Side-chain substitutions in a minibinder against the ribonuclease P protein component

The target is the ribonuclease P protein component from Proteinivorax.

Target sequence: MANFLPLKKDSEFRHIYKVGFSKATKHLVVYCIKNDDNNRLPRIGFVASKKIGNAVVRNRYRRLMKEALKTVNEFSGYDLIVLARPRIVKADFKTICKDVNFLLKRQNIFR

Starting binder sequence: SIQSIDEYSEEELKELVEEKMEEVVKIMKEEGYSESLIKKLLKYLKKQLKKAKNYREKFILLKLFMVVAIEEPASDDKYDEFKKAFNKLVKKSQ

In silico complex, binder last:
């Protein structure tokens, strides 16, 4: 299982949004930047669109995306933002996992 | 491998800007923005892109615009709120 640390500061989120690569499915978007230090854990932020619902609903989907990310075998060397789009409420956990794994394959991250 | 957009040439960034512009429009449609609202927002976006110094800056603006398009309501009466959110994100990213 992949280990990672949370993104904490607004400046970290803004940096990744600004200079990172992005790819989207109908349910979520991944923004990523390759970090220079292979010896540190990836730092990951989970964001839910305001359109998804209230705070309880948004927290639920942030947790689901976090659990889905744990199913990914290899994403060391990256800092990520995983953003839930409103359509995610139509997806089950298996679909969220499929999307996360698809988006984090090397051939899909850097295009 | 490429670590960030800072490693792209200007010619590569020009191609990415064109692709990202198409993606921004696609995202707005998928998010339920009306054709009239998309037209207004794209007019505003193109105005901001003309002020950008280079293709790197244009690419950044498009990515930030896409973030706002996903997060903000897709309602015709929220045009000014969209612009406010975008301007705030751009300012904080400088």
């Amino acid at each position: 299982m992949a280990n990672f640390l949370p993104l904490k500061k607004d400046s970290e989120f803004r940096h990744i949004y600004k200079v990172g690569f992005s790819k989207a499915t109908k349910h979520l978007v991944v923004y990523c930047i390759k970090n220079d230090d292979n010896n540190r854990l990836p730092r990951i932020g989970f964001v839910a669109s305001k359109k998804i619902g209230n705070a309880v609903v948004r927290n639920r989907y942030r947790r689901l995306m976090k659990e889905a990310l744990k199913t990914v075998n290899e994403f060391s060397g990256y800092d990520l933002i995983v953003l839930a789009r409103p359509r995610i409420v139509k997806a089950d956990f298996k679909t969220i996992c499929k999307d996360v794994n698809f988006l984090l394959k090397r051939q899909n991250i850097f295009r | 491998s490429i670590q960030s957009i800072d490693e792209y040439s200007e010619e590569e960034l020009k191609e990415l800007v064109e692709e990202k512009m198409e993606e921004v429009v696609k995202i707005m449609k998928e998010e339920g923005y009306s054709e009239s609202l998309i037209k207004k927002l794209l007019k505003y976006l193109k105005k901001q892109l003309k002020k950008a110094k280079n293709y790197r800056e244009k690419f950044i603006l498009l990515k930030l615009f896409m973030v706002v398009a996903i997060e903000e309501p897709a309602s015709d009466d929220k045009y000014d709120e969209f612009k406010k959110a975008f301007n705030k994100l751009v300012k904080k990213s400088q």

All structures and mutational effects described here come from computation, and none has been measured.

The first round combines I5V and L89S. The binder's Ile5, in the N-terminal loop, packs against and forms a backbone hydrogen bond with target Val19, while Leu89 in helix 4 has no stable contact. In this binder, the pair is predicted to leave binding about the same. Val5 keeps both interactions and adds target Phe21, and Ser89 makes none. Elsewhere, binder Leu64 leaves target Tyr17, and binder Lys92 nears the similarly charged target Arg14. The starting design remains the current lead.

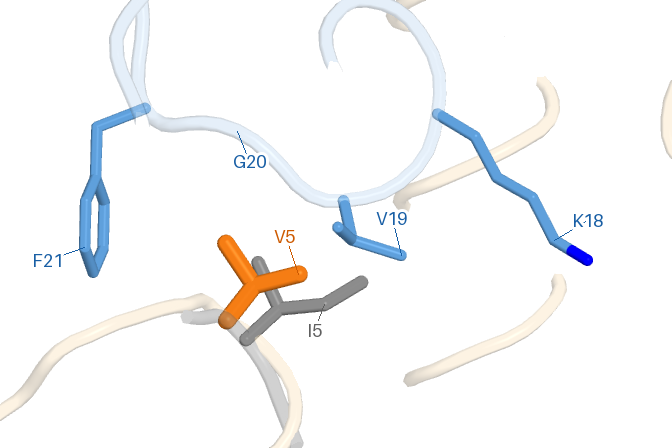
I5V beside target Val19 and Phe21, with the old side chain gray, the new one orange and target residues blue. Throughout, dashed lines are the polar contacts of just the one model drawn; the discussion ignores those that don't recur across predictions.

Round 2 changes the unengaged Leu89 alone, through L89I. The variant is expected to bind on par with the current lead and is not kept. Isoleucine finds no lasting partner either, which probably explains the indifference.

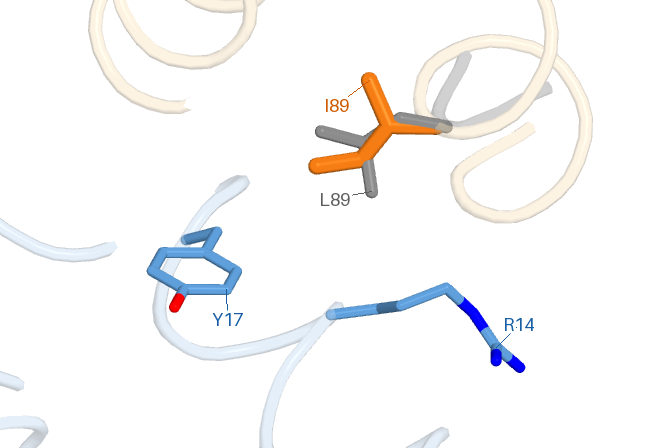
L89I with target Arg14 and Tyr17.

Round 3 introduces E71L in helix 3, where the glutamate only grazes target Tyr17, Val47, Ser49, Lys50, Lys51 and Leu83. The predicted effect is strongly affinity-enhancing, and the variant becomes the current lead. Leu71 packs against target Ser49 and Leu83. Binder Leu89 now reaches target Arg14, although binder Lys20 loses its hydrogen bond to target Ser22. Burying a carboxylate costs it its bound water, so leucine probably suits this partly hydrophobic site much better.

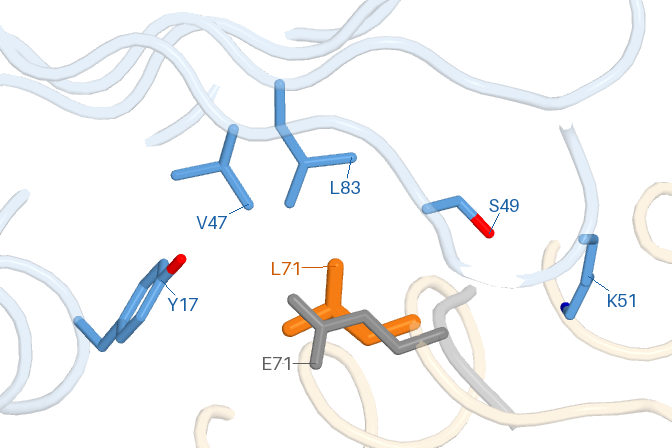
E71L among target Tyr17, Val47, Ser49, Lys51 and Leu83.

Round 4 makes I2V, shortening a loop residue that rests on target Phe21. The modelled binding of this variant is level with that of the current lead, which stands. Valine retains the contact, suggesting that the extra carbon of isoleucine adds little.

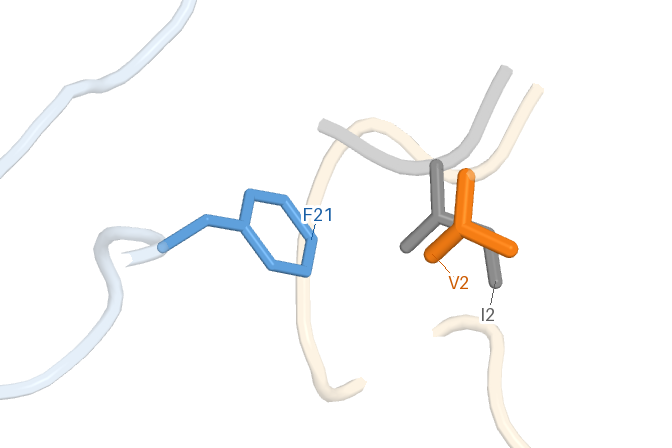
I2V beside target Phe21.

Round 5 pairs I2A with Y8F, altering two loop residues that both lie against target Phe21. Predicted binding by the variant resembles that of the current lead, and neither mutation is retained. Phe8 keeps its contact, whereas Ala2 leaves Phe21 and merely brushes target Phe110. Neither the tyrosine hydroxyl nor a large side chain at position 2 appears essential.

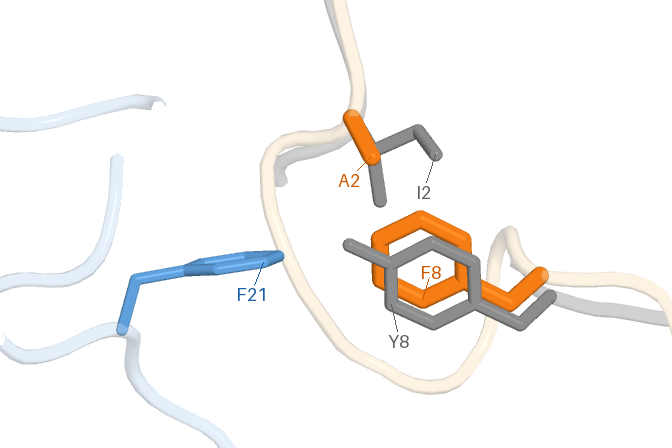
Y8F and I2A around target Phe21.

Round 6 combines E72D and L89M. Binder Glu72 in helix 3 forms a backbone hydrogen bond to target Lys51, and Leu89 touches target Arg14. Computed binding after these mutations remains comparable, so the lead is unchanged. Asp72 packs and forms a salt bridge with target Lys50, while Met89 loses Arg14. Target Lys51 exchanges its salt bridge with binder Glu31 for a backbone hydrogen bond, loses its bonds to binder Ala69 and Ile70, and gains binder Pro73 as a neighbour. Binder Leu71 also reaches target Val47. These gains and losses may cancel.

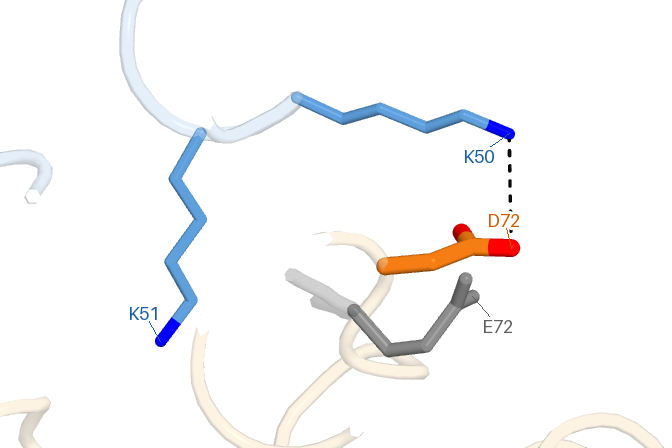
E72D beside target Lys50 and Lys51.

Round 7 joins I2V to I5L, at binder residues that lie on target Phe21 and Val19, respectively. In this binder, the pair makes no appreciable difference to predicted binding and is set aside. Val2 now touches target Phe21, Cys32, Tyr78 and Phe110, and Leu5 moves from Val19 to Phe21. Binder Phe59 also meets Phe21, binder Lys20 regains target Ser22, and binder Gln3 leaves target Lys34. The loop seems able to settle in several similarly favorable ways.

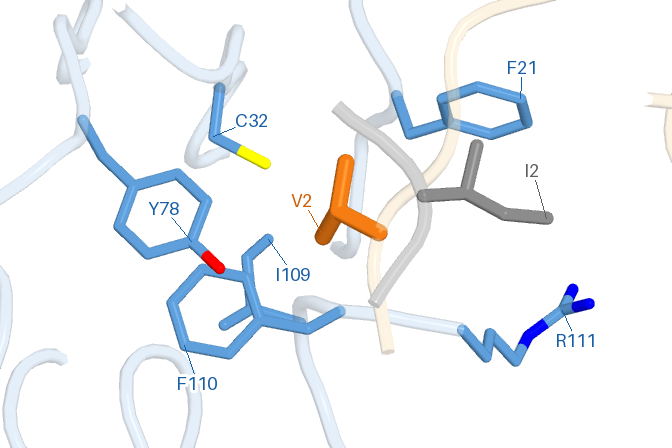
I2V near target Phe21, Cys32, Tyr78 and Phe110, with the old binder laid onto the new pose.

Round 8 makes E72A, trimming the residue whose backbone bonds to target Lys51. The variant is expected to bind about as well as the current lead and is not adopted. Ala72 preserves the bond, and the link from binder Lys20 to target Ser22 reappears. A main-chain interaction needs no carboxylate, which probably explains why both aspartate and alanine are tolerated.

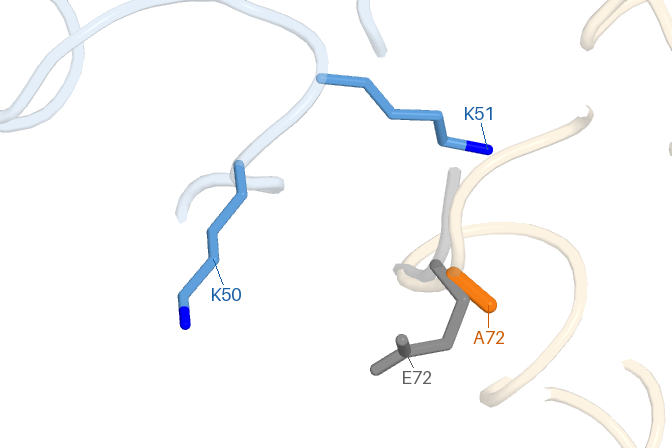
E72A beside target Lys50 and Lys51.

Round 9 introduces E31Y in helix 1, where binder Glu31 forms salt bridges with target Lys51 and Arg85 and packs against target Pro86. The predicted effect is strongly affinity-reducing, and the mutation is discarded. The variant cannot be placed reliably on the target, so its contacts are unknown. Replacing an acid between two basic residues with a bulky neutral ring plausibly costs both charge pairing and fit.

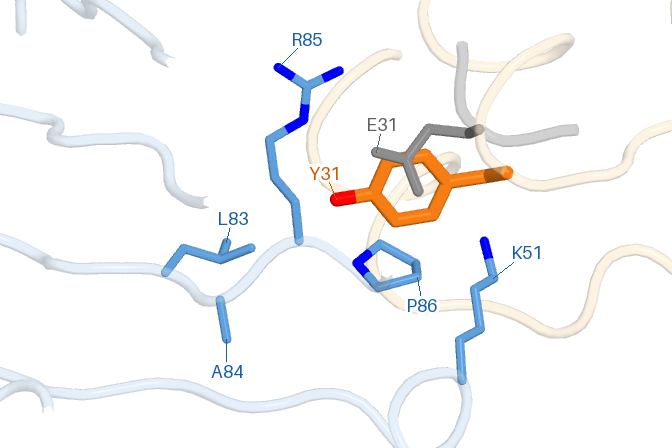
E31Y near target Lys51, Arg85 and Pro86.

Round 10 combines V67Y and L71K in helix 3. Binder Val67 sits against target Tyr17 and Tyr31, and Leu71 against target Ser49 and Leu83. For this variant, modelled binding is far weaker than that of the current lead, which stays. Again no trustworthy pose emerges. Tyrosine may crowd the target's rings, and lysine would put a positive charge on a hydrophobic patch near target lysines, but the two effects cannot be separated.

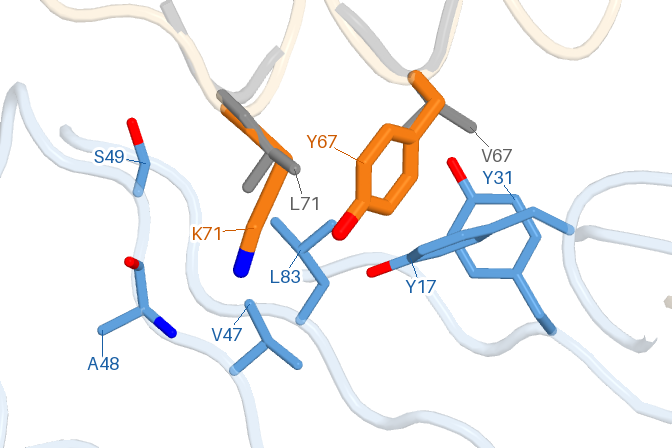
L71K and V67Y near target Tyr17, Tyr31, Ser49 and Leu83, with the variant laid onto the earlier design's pose.

Round 11 makes E30N in helix 1, replacing a glutamate that forms a salt bridge with target Arg85. Predicted binding by the variant trails that of the current lead, and it is dropped. Asn30 has only glancing contact with target Arg85 and Arg87. The shorter, neutral amide cannot supply the ion pair, which likely accounts for the loss.

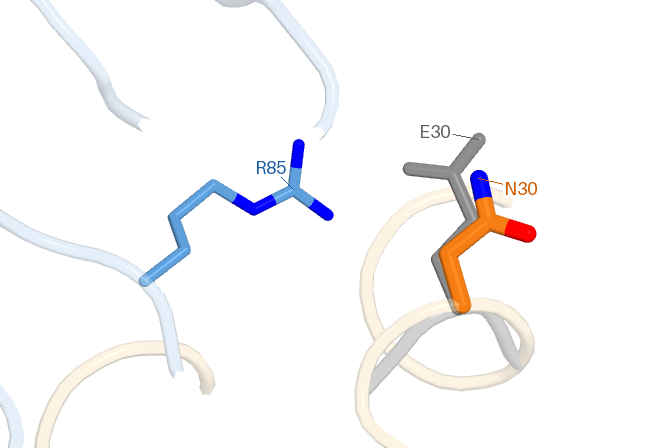
E30N beside target Arg85.

Round 12 combines Q3Y and I5F in the N-terminal loop, where Gln3 leans on target Lys34 and Ile5 on target Val19. Computed binding after these mutations stays comparable, and neither is carried forward. Both rings keep the earlier contacts, and Tyr3 adds target Tyr78. The loop apparently has room for aromatic residues but gains little from them.

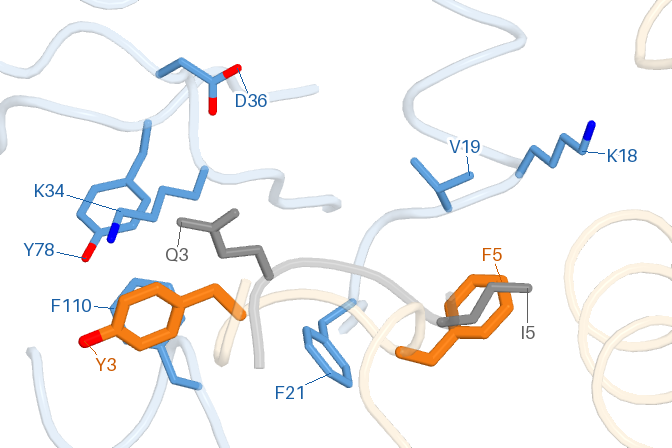
Q3Y and I5F near target Val19, Phe21, Lys34 and Tyr78.

Round 13 pairs Y8R with V67F. Binder Tyr8 contacts target Phe21, and Val67 contacts target Tyr17 and Tyr31. In this binder, the pair is predicted to reduce binding sharply, so the lead stands. Both new residues keep those partners, and binder Lys20 again bonds to target Ser22. However, Phe67 extends to target Leu83, which binder Leu71 no longer touches. The ring may displace the leucine, consistent with the poor result of the variant containing V67Y, though Arg8 could also be responsible.

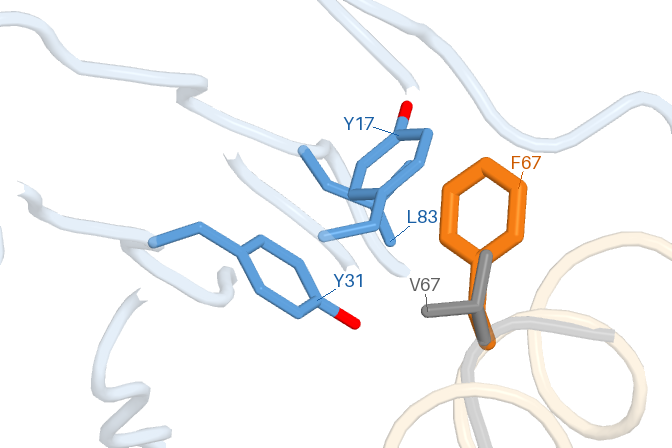
V67F among target Tyr17, Tyr31 and Leu83.

Round 14 makes Y33F in a binder loop, where the tyrosine only skims target Lys51. The variant is expected to match the current lead in binding and is not kept. Phe33 has no persistent contact, so the hydroxyl seems to contribute little.

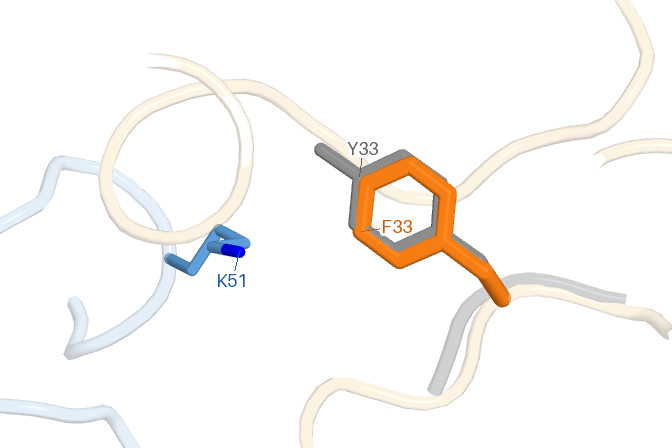
Y33F near target Lys51.

Round 15 introduces Q3R, replacing the glutamine that leans on target Lys34. The predicted effect is affinity-enhancing, and this variant, which also carries E71L, becomes the current lead. Arg3 has no stable target contact, but neighbouring binder Ile2 gains target Cys32 and Tyr78. The loop may sit more favorably, yet similar contacts brought no benefit in round 7, so they do not fully explain the result.

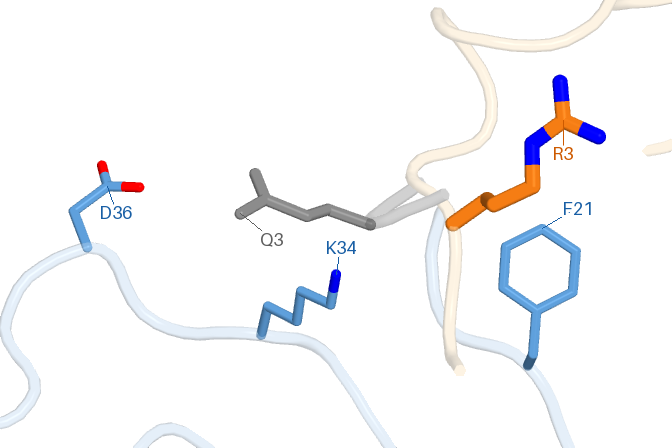
Q3R near target Phe21, Lys34 and Asp36.

Round 16 combines K63N and P73G. Binder Lys63 in helix 3 hydrogen-bonds to the backbone of target Lys18 and Gly20, and loop residue Pro73 lightly touches target Lys51. The modelled binding of this variant is stronger than that of the current lead, and both mutations are carried forward. Asn63 keeps those bonds and adds the backbone of target Tyr17, while Gly73 stays marginal. Binder Ile2, Leu16 and Met66 gain target Ile33, Phe21 and Tyr31, respectively, although binder Leu71 loses a backbone bond with target Lys50. A compact amide may fit this stretch of backbone better than a long cation, but added flexibility from glycine could equally contribute.

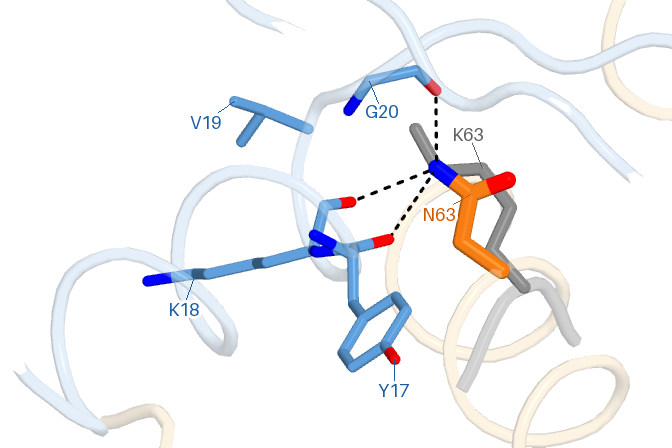
K63N beside target Tyr17, Lys18, Val19 and Gly20.

Round 17 makes I60T in helix 3, where the isoleucine packs against target Lys18 and Val19. Predicted binding by the variant resembles that of the current lead, and it is not adopted. Thr60 loses Val19 but still touches Lys18 and hydrogen-bonds to its backbone, perhaps an even trade. Binder Ile5 and Phe59 gain target Phe21 and Gly20, while binder Ile2 and Ile70 lose their links to target Phe110 and Lys51.

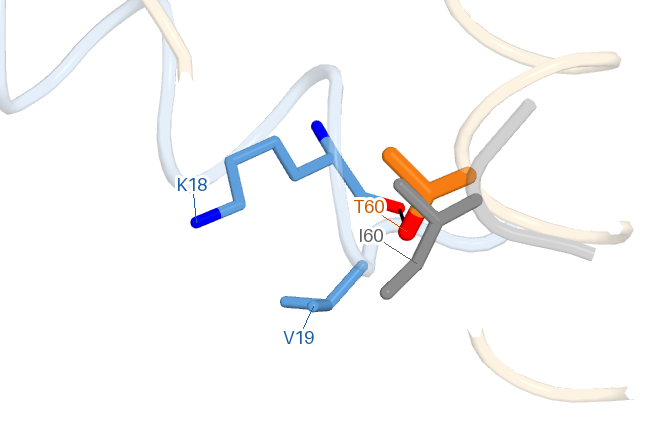
I60T beside target Lys18 and Val19.

The best design overall is that of round 16, carrying Q3R, K63N, E71L and P73G. It has a confidently modelled interface and is predicted to bind far better than the starting design.

Final binder sequence: SIRSIDEYSEEELKELVEEKMEEVVKIMKEEGYSESLIKKLLKYLKKQLKKAKNYREKFILLNLFMVVAILEGASDDKYDEFKKAFNKLVKKSQ

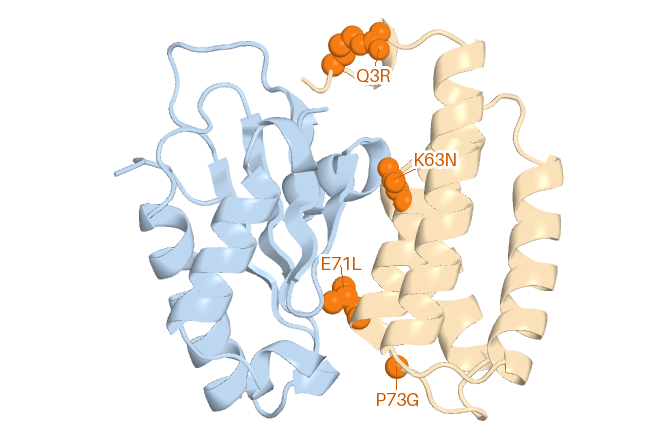
The final complex, with the target pale blue, the binder pale orange and the side chains that differ from the start shown as orange spheres.

Against this target, the predictions favor a hydrophobic face on binder helix 3 flanked by acids on helix 1. Leucine at position 71, against target Ser49 and Leu83, gives the largest gain, and the compact Val67 sits on target Tyr17 and Tyr31. Binder Glu30 and Glu31 are best kept acidic, to pair with target Arg85 and, for Glu31, Lys51. Asparagine at 63, bonding to the backbone of target Tyr17, Lys18 and Gly20, is favored together with glycine at 73. Arginine is favored at 3 for reasons that remain unclear.

The predictions tolerate varied nonpolar residues at binder positions 2 and 5, around target Val19 and Phe21, as well as the substitutions tried at 33, 60, 72 and 89. They disfavor removing either helix 1 acid or having a charged side chain at 71. Large rings at 67 and arginine at 8 also warrant caution, although these, like lysine at 71, appear only in double mutants.